Biochemist: The target is a Ppx/GppA phosphatase domain-containing protein from Burkholderiales, possibly just one domain of it: MALQRPSTPKRRSLPAAARPDPRREMLRDGLRQTVDHLKQRRADLIDAGTIADYVALNWLEWHGGSLRLTIVGGNVCKQMAPAAPTS

The starting binder is a nanobody, numbered sequentially along its chain: QVQLQESGGGLVQAGGSLRLSCTVSGRTFSTAVLGWFRQAAGKGREFVAAMLWKLGTTYHTDSVKGRFTISKDSAKNTMYLQMNSLKPEDTAVYYCAHQNSANSLTDASLYKNWGQGTQVTVSS

Co-folded model of the target and the binder:
């Protein structure tokens, strides 16, 4: 929203669409491992709160009753691919 | 281990309503998934609905969506299936089931603990 067009009486400015937060950063960093667990049919290794958070972010979805990566989640993984080294 | 007991089945006229209960006992974990399946005479078990126990996330098969609602009462360790607008094709034995895996809510082979079932009969 770089520009608003005022055409009628005042509107309050809306906050920025997204802001970084530590939980979201943690979820992003863990998404690839989560996807690996799903591929291995080991969803029991994924915390239920983490699953719920990924679904709420639309990074994972329930499709036909199966948990899978969304297009949005896939883009997140691509953005993080160079950070794969452990430490 | 987890033990499950269904109740609330019975005979109801088409268009009517019925609420099934599934009482859960034993140790449950944050990854618990509870589901409802049904088996009509001469058919295999069919997925109906499921819930992630801790978070309350739910999923319903398309044929019951809008008519059936899964819910829980955590204080009573009880899962419910509210069935509205019942049709004769809903006639079946209804089972509740439990798994710890979240890979698939609909895959019966992932559910390790099963109740004994409760009969629902919908007359035309």
């Amino acid at each position: 929203m770089a520009l608003q067009r005022p055409s009628t009486p005042k509107r309050r400015s809306l906050p920025a669409a997204a802001r970084p937060d530590p939980r979201r950063e943690m979820l992003r960093d863990g998404l690839r491992q989560t996807v690996d667990h799903l591929k291995q049919r080991r969803a029991d290794l994924i915390d239920a709160g983490t699953i719920a958070d990924y679904v709420a972010l639309n990074w994972l979805e329930w499709h036909g009753g199966s948990l899978r990566l969304t297009i949005v989640g896939g883009n997140v993984c691509k953005q993080m691919a160079p950070a794969a080294p452990t430490s | 281990q987890v033990q499950l007991q269904e109740s609330g089945g019975g005979l109801v006229q088409a268009g009517g309503s019925l609420r099934l209960s599934c009482t859960v006992s034993g140790r449950t974990f944050s990854t618990a998934v509870l589901g409802w399946f049904r088996q009509a005479a001469g058919k295999g078990r069919e997925f109906v609905a499921a819930m992630l126990w801790k978070l309350g996330t739910t999923y319903h098969t398309d044929s019951v969506k809008g008519r059936f609602t899964i819910s829980k009462d955590s204080a009573k360790n009880t899962m419910y299936l509210q069935m509205n607008s019942l049709k004769p094709e809903d006639t079946a034995v209804y089972y509740c089931a439990h798994q710890n895996s979240a890979n698939s809510l609909t895959d019966a082979s992932l559910y390790k603990n099963w109740g004994q079932g409760t009969q629902v009969t919908v007359s035309s």

Where does it sit?

Structural biologist: The structures are computed, and every effect on binding reflects a prediction model's judgment of the interface, not a measurement. The target offers helical residues including L38, A43, D44, A48 and A52, loop residues R41, R42, G64 and G65, and strand residues W62, S66 and L67.

From the binder's CDR2, L52 rests on target W62, L55 on A52, and Y59 on G64 and G65. In CDR3, N103 hydrogen-bonds to the target backbone, L105 lies against W62 and G65, and D107 forms a salt bridge with R41.

Biochemist: What does the first trial, Y59N/N100D/S104T, do?

Structural biologist: It is predicted to weaken binding, and the model cannot place the variant reliably. Binder Y59 gives up a ring that covers target G64 and G65, while D100 puts an acid near target D44. Either could hurt, as could branching at 104. The start remains the running best.

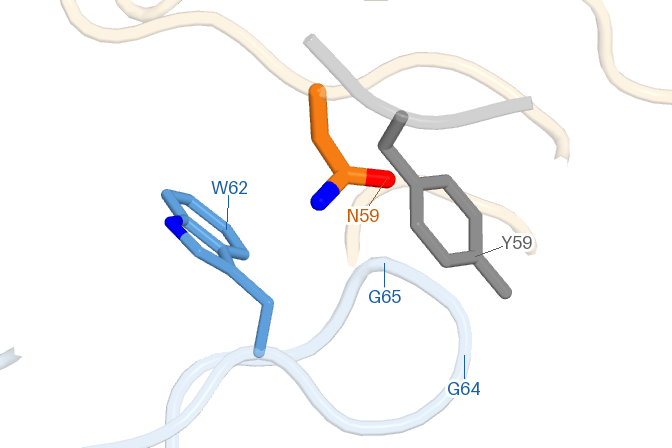
Y59N near target W62, G64 and G65, with the old side chain gray, the new one orange and target residues blue. Dashes in these pictures mark polar contacts in a single prediction; the text follows the consensus of the predictions, so the two can differ.

Biochemist: And T57I, in CDR2?

Structural biologist: The variant is less likely to bind, by the model, and its position is uncertain. Binder T57 only grazes target W62. Isoleucine might seem a natural partner for that ring, so the contacts leave this unexplained.

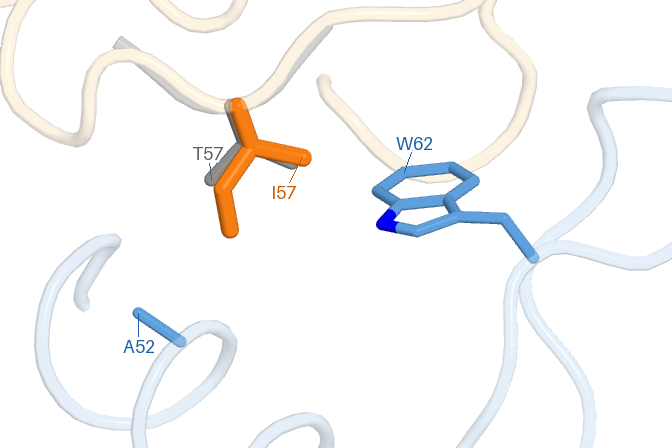
T57I laid onto the earlier design's pose, with target A52 and W62.

Biochemist: What about T31M/N103V/T106Q?

Structural biologist: Weaker binding is predicted, with no dependable pose. Binder T31 and T106 are peripheral, but N103 hydrogen-bonds to the backbone of target L38, R42 and A43. Valine's side chain cannot, which makes it a suspect among the three changes.

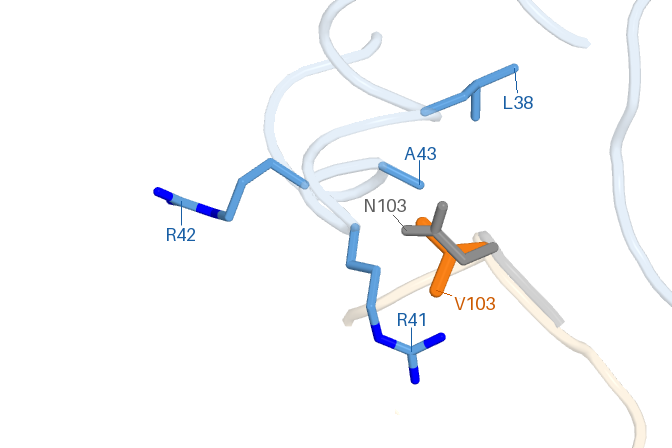
N103V laid onto the earlier design's pose, with target L38, R41, R42 and A43.

Biochemist: Suppose the changes are A102P/N103V/T106R.

Structural biologist: These are also predicted to weaken binding, leaving the placement unsettled. The binder again loses its amide at 103, and proline constrains CDR3 where A102 brushes target I51 and W62. Their effects cannot be separated from that of R106.

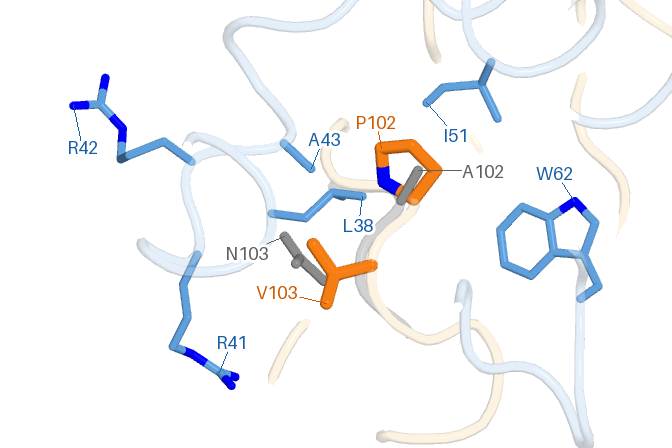
N103V and A102P, with target L38, R41, R42, A43, I51 and W62.

Biochemist: How does A108R fare?

Structural biologist: It is predicted to bind far more tightly and becomes the running best. Neither alanine nor arginine at this CDR3 position touches the target consistently, so contacts do not explain the gain. An effect on loop shape is conceivable.

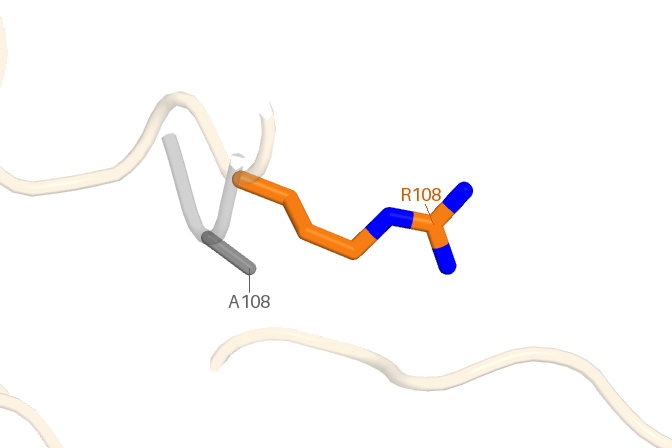
A108R, with no target residue close enough to draw.

Biochemist: With R108 in place, what comes of K54T/T57I/S101N?

Structural biologist: The set is predicted to strengthen binding, and all three carry forward. Binder S101 only skims the target, whereas the longer N101 hydrogen-bonds to the backbone of R41 and A43. T54 lightly meets target A48, where K54 had no steady contact. I57 packs against W62, as T57 does in the R108 design. The new bonds are a plausible cause, though not isolated, and T57I's earlier result evidently does not rule it out in a new context.

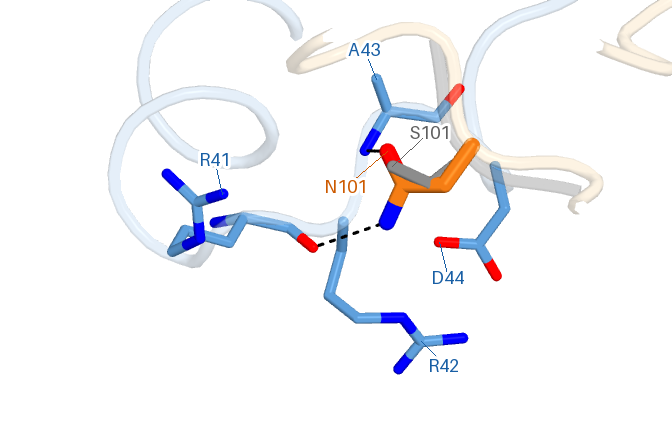
S101N, with target R41, R42, A43 and D44.

Biochemist: What about Y111F?

Structural biologist: Predicted binding is essentially unchanged, so it is not kept. It removes a hydroxyl from a CDR3 ring that has no lasting target contact in either form.

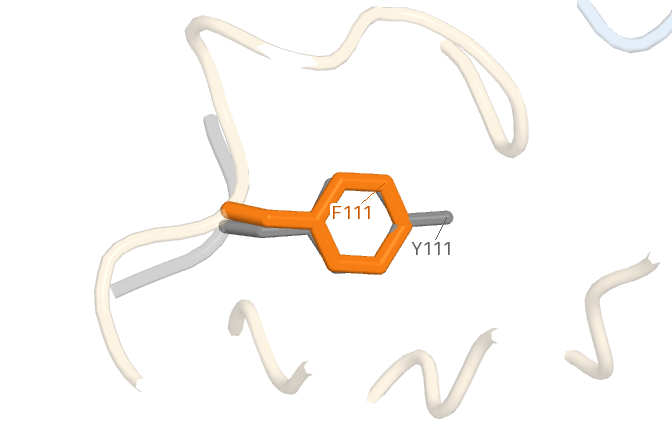
Y111F, with no target residue close enough to draw.

Biochemist: And F29S/I57V/Y111F together?

Structural biologist: This variant is more likely to bind, by the model, and takes over as the running best. The smaller V57 still rests on target W62, while binder positions 29, in CDR1, and 111 make no steady contact before or after. Y111F's neutrality alone points toward the other changes or the combination, but the contacts offer no clear reason.

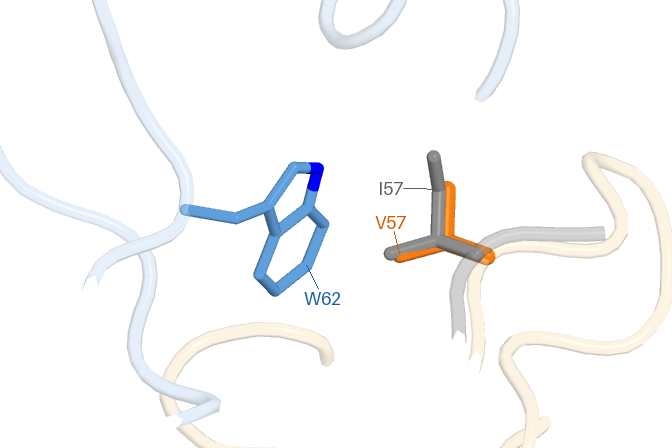
I57V, with target W62.

Biochemist: What happens with N103Y?

Structural biologist: It is predicted to weaken binding greatly. Tyrosine packs against target L38 and R41, hydrogen-bonds to R41 and keeps the main-chain bond to L67. But asparagine's bonds to the backbone of L38, R42 and A43 disappear, suggesting that a bulky ring cannot replace a well-placed amide.

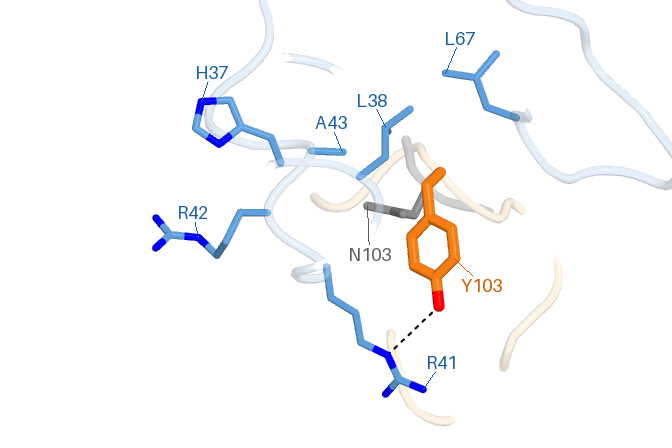
N103Y, with target H37, L38, R41, R42, A43 and L67.

Biochemist: How about N100Y/N103S/S104D?

Structural biologist: The model makes it much less likely to bind and finds no convincing pose. Besides removing the binder's amide at 103, it adds bulk near target D44 and charge near G65 and S66. Any could contribute.

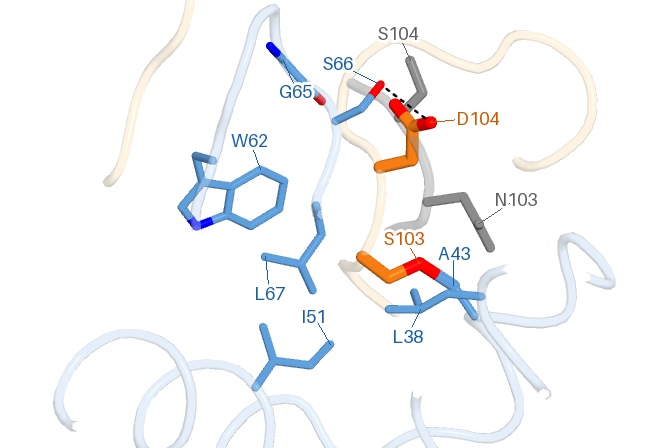
N103S and S104D, with target L38, A43, I51, W62, G65, S66 and L67.

Biochemist: And A102L/S104R/L105M?

Structural biologist: Much weaker binding is predicted. Binder L102 packs on target A43, I51 and L67, which alanine only brushes, and M105 preserves leucine's contacts. However, R104 brings positive charge near target R41. Binder N101 loses its bond to A43, and N103 loses its bond to R42 and its packing on R41, despite new bonds to S66 and L67. Repulsion or crowding may be displacing the loop.

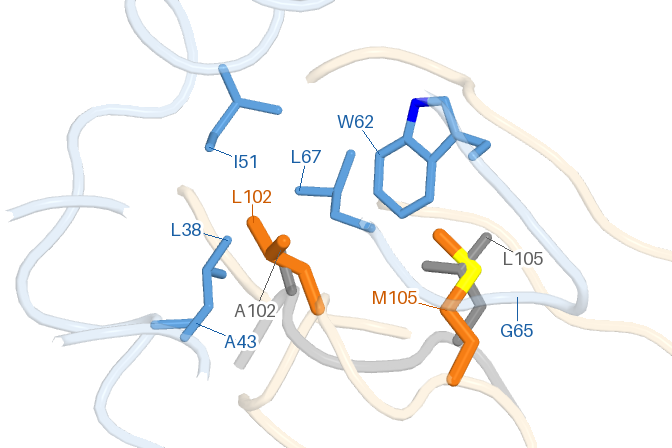
A102L and L105M, with target L38, A43, I51, W62, G65 and L67.

Biochemist: What does L105W do alone?

Structural biologist: It is predicted to bind far more weakly. Like leucine, tryptophan lies on target W62 and G65 and keeps the main-chain bond to G65, but binder N101 loses its bond to A43. The larger ring may disturb CDR3 further along.

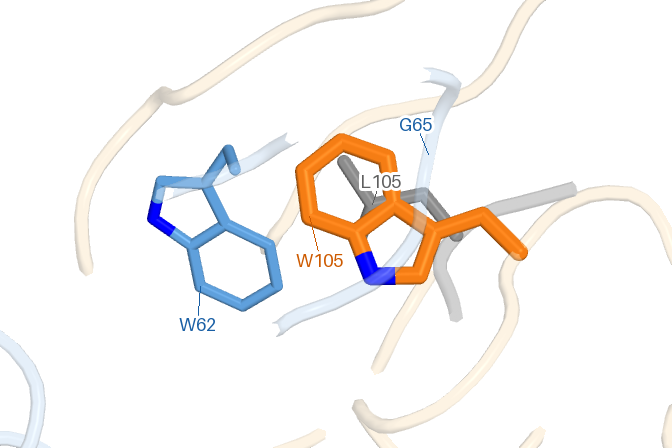
L105W, with target W62 and G65.

Biochemist: What about T31V, in CDR1?

Structural biologist: That is predicted to weaken binding sharply, with no trustworthy placement. Binder T31 only skirts target A43, D44, I46 and A48. Valine swaps its hydroxyl for a methyl, so polarity may matter, although such light contacts hardly explain so large an effect.

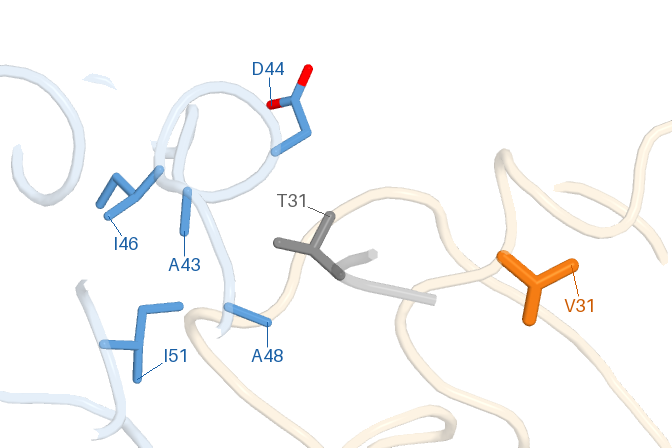
T31V laid onto the earlier design's pose, with target A43, D44, I46, A48 and I51.

Biochemist: And N103S by itself?

Structural biologist: It is far less likely to bind, by the model. Serine keeps the packing on target L38 and the main-chain bond to L67, but loses the bonds to L38, R42 and A43. New packing of binder N101 on R41 does not compensate. Taken with tyrosine, this suggests the site needs asparagine's reach and hydrogen-bonding geometry.

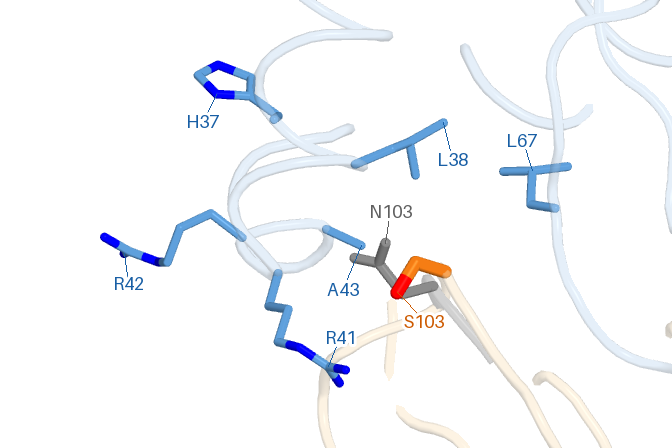
N103S, with target H37, L38, R41, R42, A43 and L67.

Biochemist: How does L105P compare?

Structural biologist: It is predicted to bind much more weakly, and the model cannot settle on a pose. Proline lacks a backbone NH and restricts the chain, which could spoil the bond to target G65. It also lacks leucine's reach toward W62.

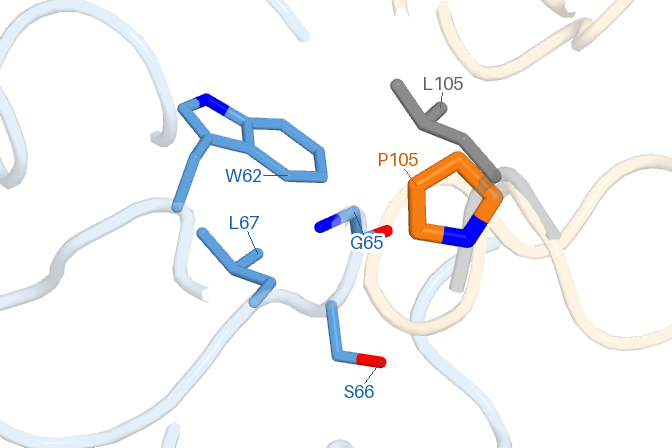
L105P laid onto the earlier design's pose, with target W62, G65, S66 and L67.

Biochemist: What of T54S/V57Y/D107W?

Structural biologist: A large loss of binding is predicted, and the placement is unreliable. The binder gives up the acid that pairs with target R41, gains a bulky ring beside W62 and loses a methyl near A48. The first two look the likelier causes, but neither is isolated.

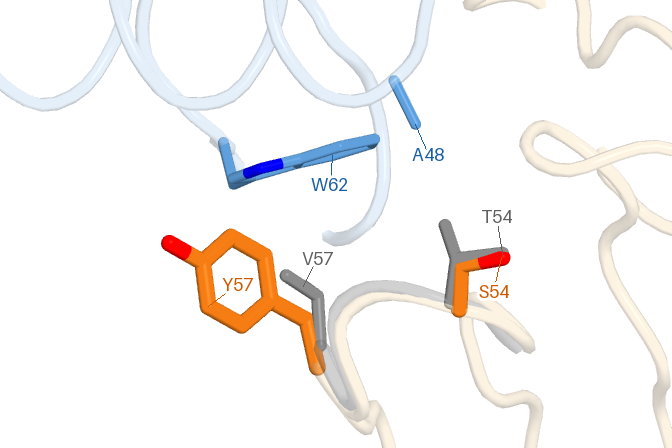
V57Y and T54S laid onto the earlier design's pose, with target A48 and W62.

Biochemist: And Y59H/N100Q/N103S?

Structural biologist: By the model, binding becomes far less likely. Binder H59 still covers target G64 and G65, and Q100 grazes D44 as asparagine does. S103 retains only the main-chain bond to L67. Since N103S alone is predicted to be so damaging, it could account for this.

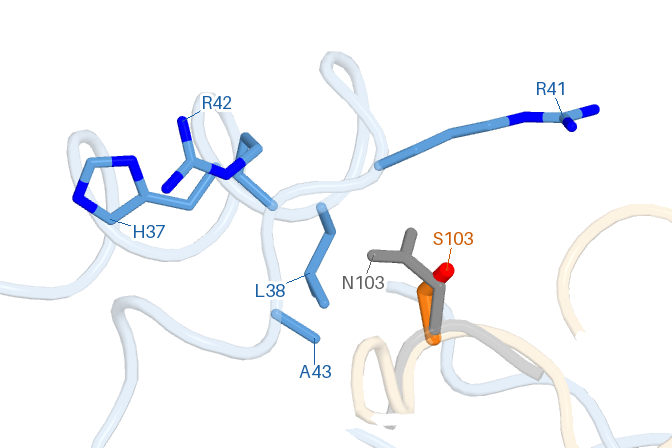
N103S, with target H37, L38, R41, R42 and A43.

Biochemist: What happens with L55R/S104E/T106D?

Structural biologist: The variant is predicted to bind far more weakly, in a shifted pose. Binder 55 leaves target A48 and A52 to pack on D44 and L45, bonding to D44's backbone. E104 and D106 turn glancing contacts into hydrogen bonds with S66 and G65, and V57 and Y59 gain packing. Yet binder L52 comes off W62, and N101 loses its bonds to R41 and A43. The new contacts apparently do not repay those lost.

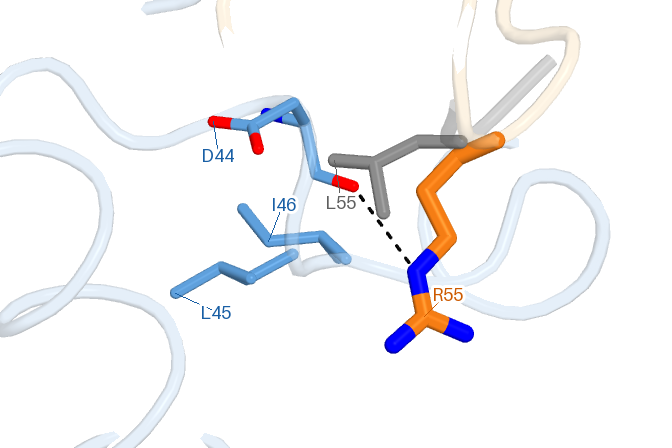
L55R with the old binder laid onto the new pose, beside target D44, L45 and I46.

Biochemist: And L52I/S104G/T106I?

Structural biologist: These are predicted to weaken binding greatly, leaving the pose in doubt. Isoleucine reshapes the binder's contact with target W62, glycine may loosen CDR3, and I106 removes a hydroxyl near G64 and G65. No single change can be blamed.

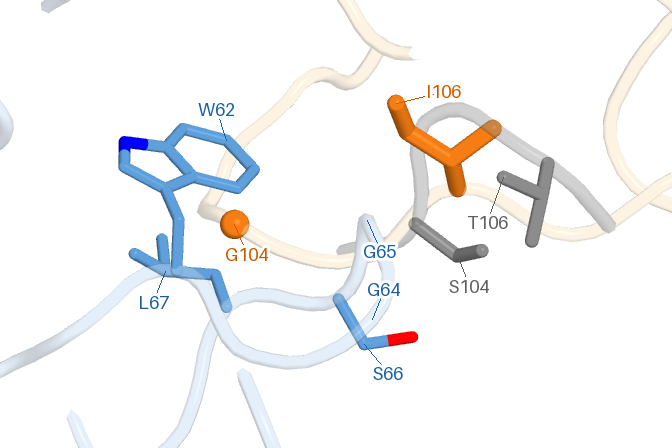
T106I and S104G laid onto the earlier design's pose, with target W62, G64, G65, S66 and L67.

Biochemist: Which design comes out best overall?

Structural biologist: The one carrying F29S/K54T/T57V/S101N/A108R/Y111F, which has a confidently modelled interface and is predicted to bind far more tightly than the start: QVQLQESGGGLVQAGGSLRLSCTVSGRTSSTAVLGWFRQAAGKGREFVAAMLWTLGVTYHTDSVKGRFTISKDSAKNTMYLQMNSLKPEDTAVYYCAHQNNANSLTDRSLFKNWGQGTQVTVSS

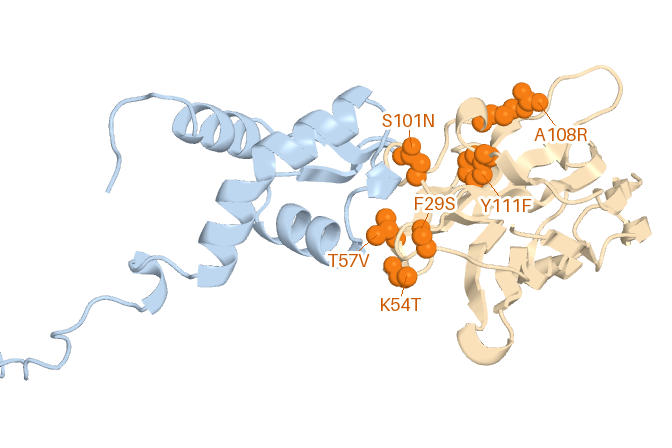
The whole final complex, with the target pale blue, the binder pale orange and side chains that differ from the start as orange spheres.

Biochemist: So what does this target want from a binder?

Structural biologist: The predictions favor asparagines that hydrogen-bond to its backbone: binder N103 to L38, R42 and A43, and N101, less directly tested, to R41 and A43. They favor moderately sized aliphatic side chains around target W62, from binder L52, V57 and L105, with CDR3 main-chain bonds to G65 and L67. The best design also keeps L55 on target A48 and A52, Y59 over the glycines and D107 paired with R41, though none is tested alone. Binder R108 and T31 are favored for reasons the contacts leave open.

They argue against replacing N103, against tryptophan or proline at 105 and, more tentatively, against positive charge near target R41 or new contacts that come at the cost of the asparagines' bonds.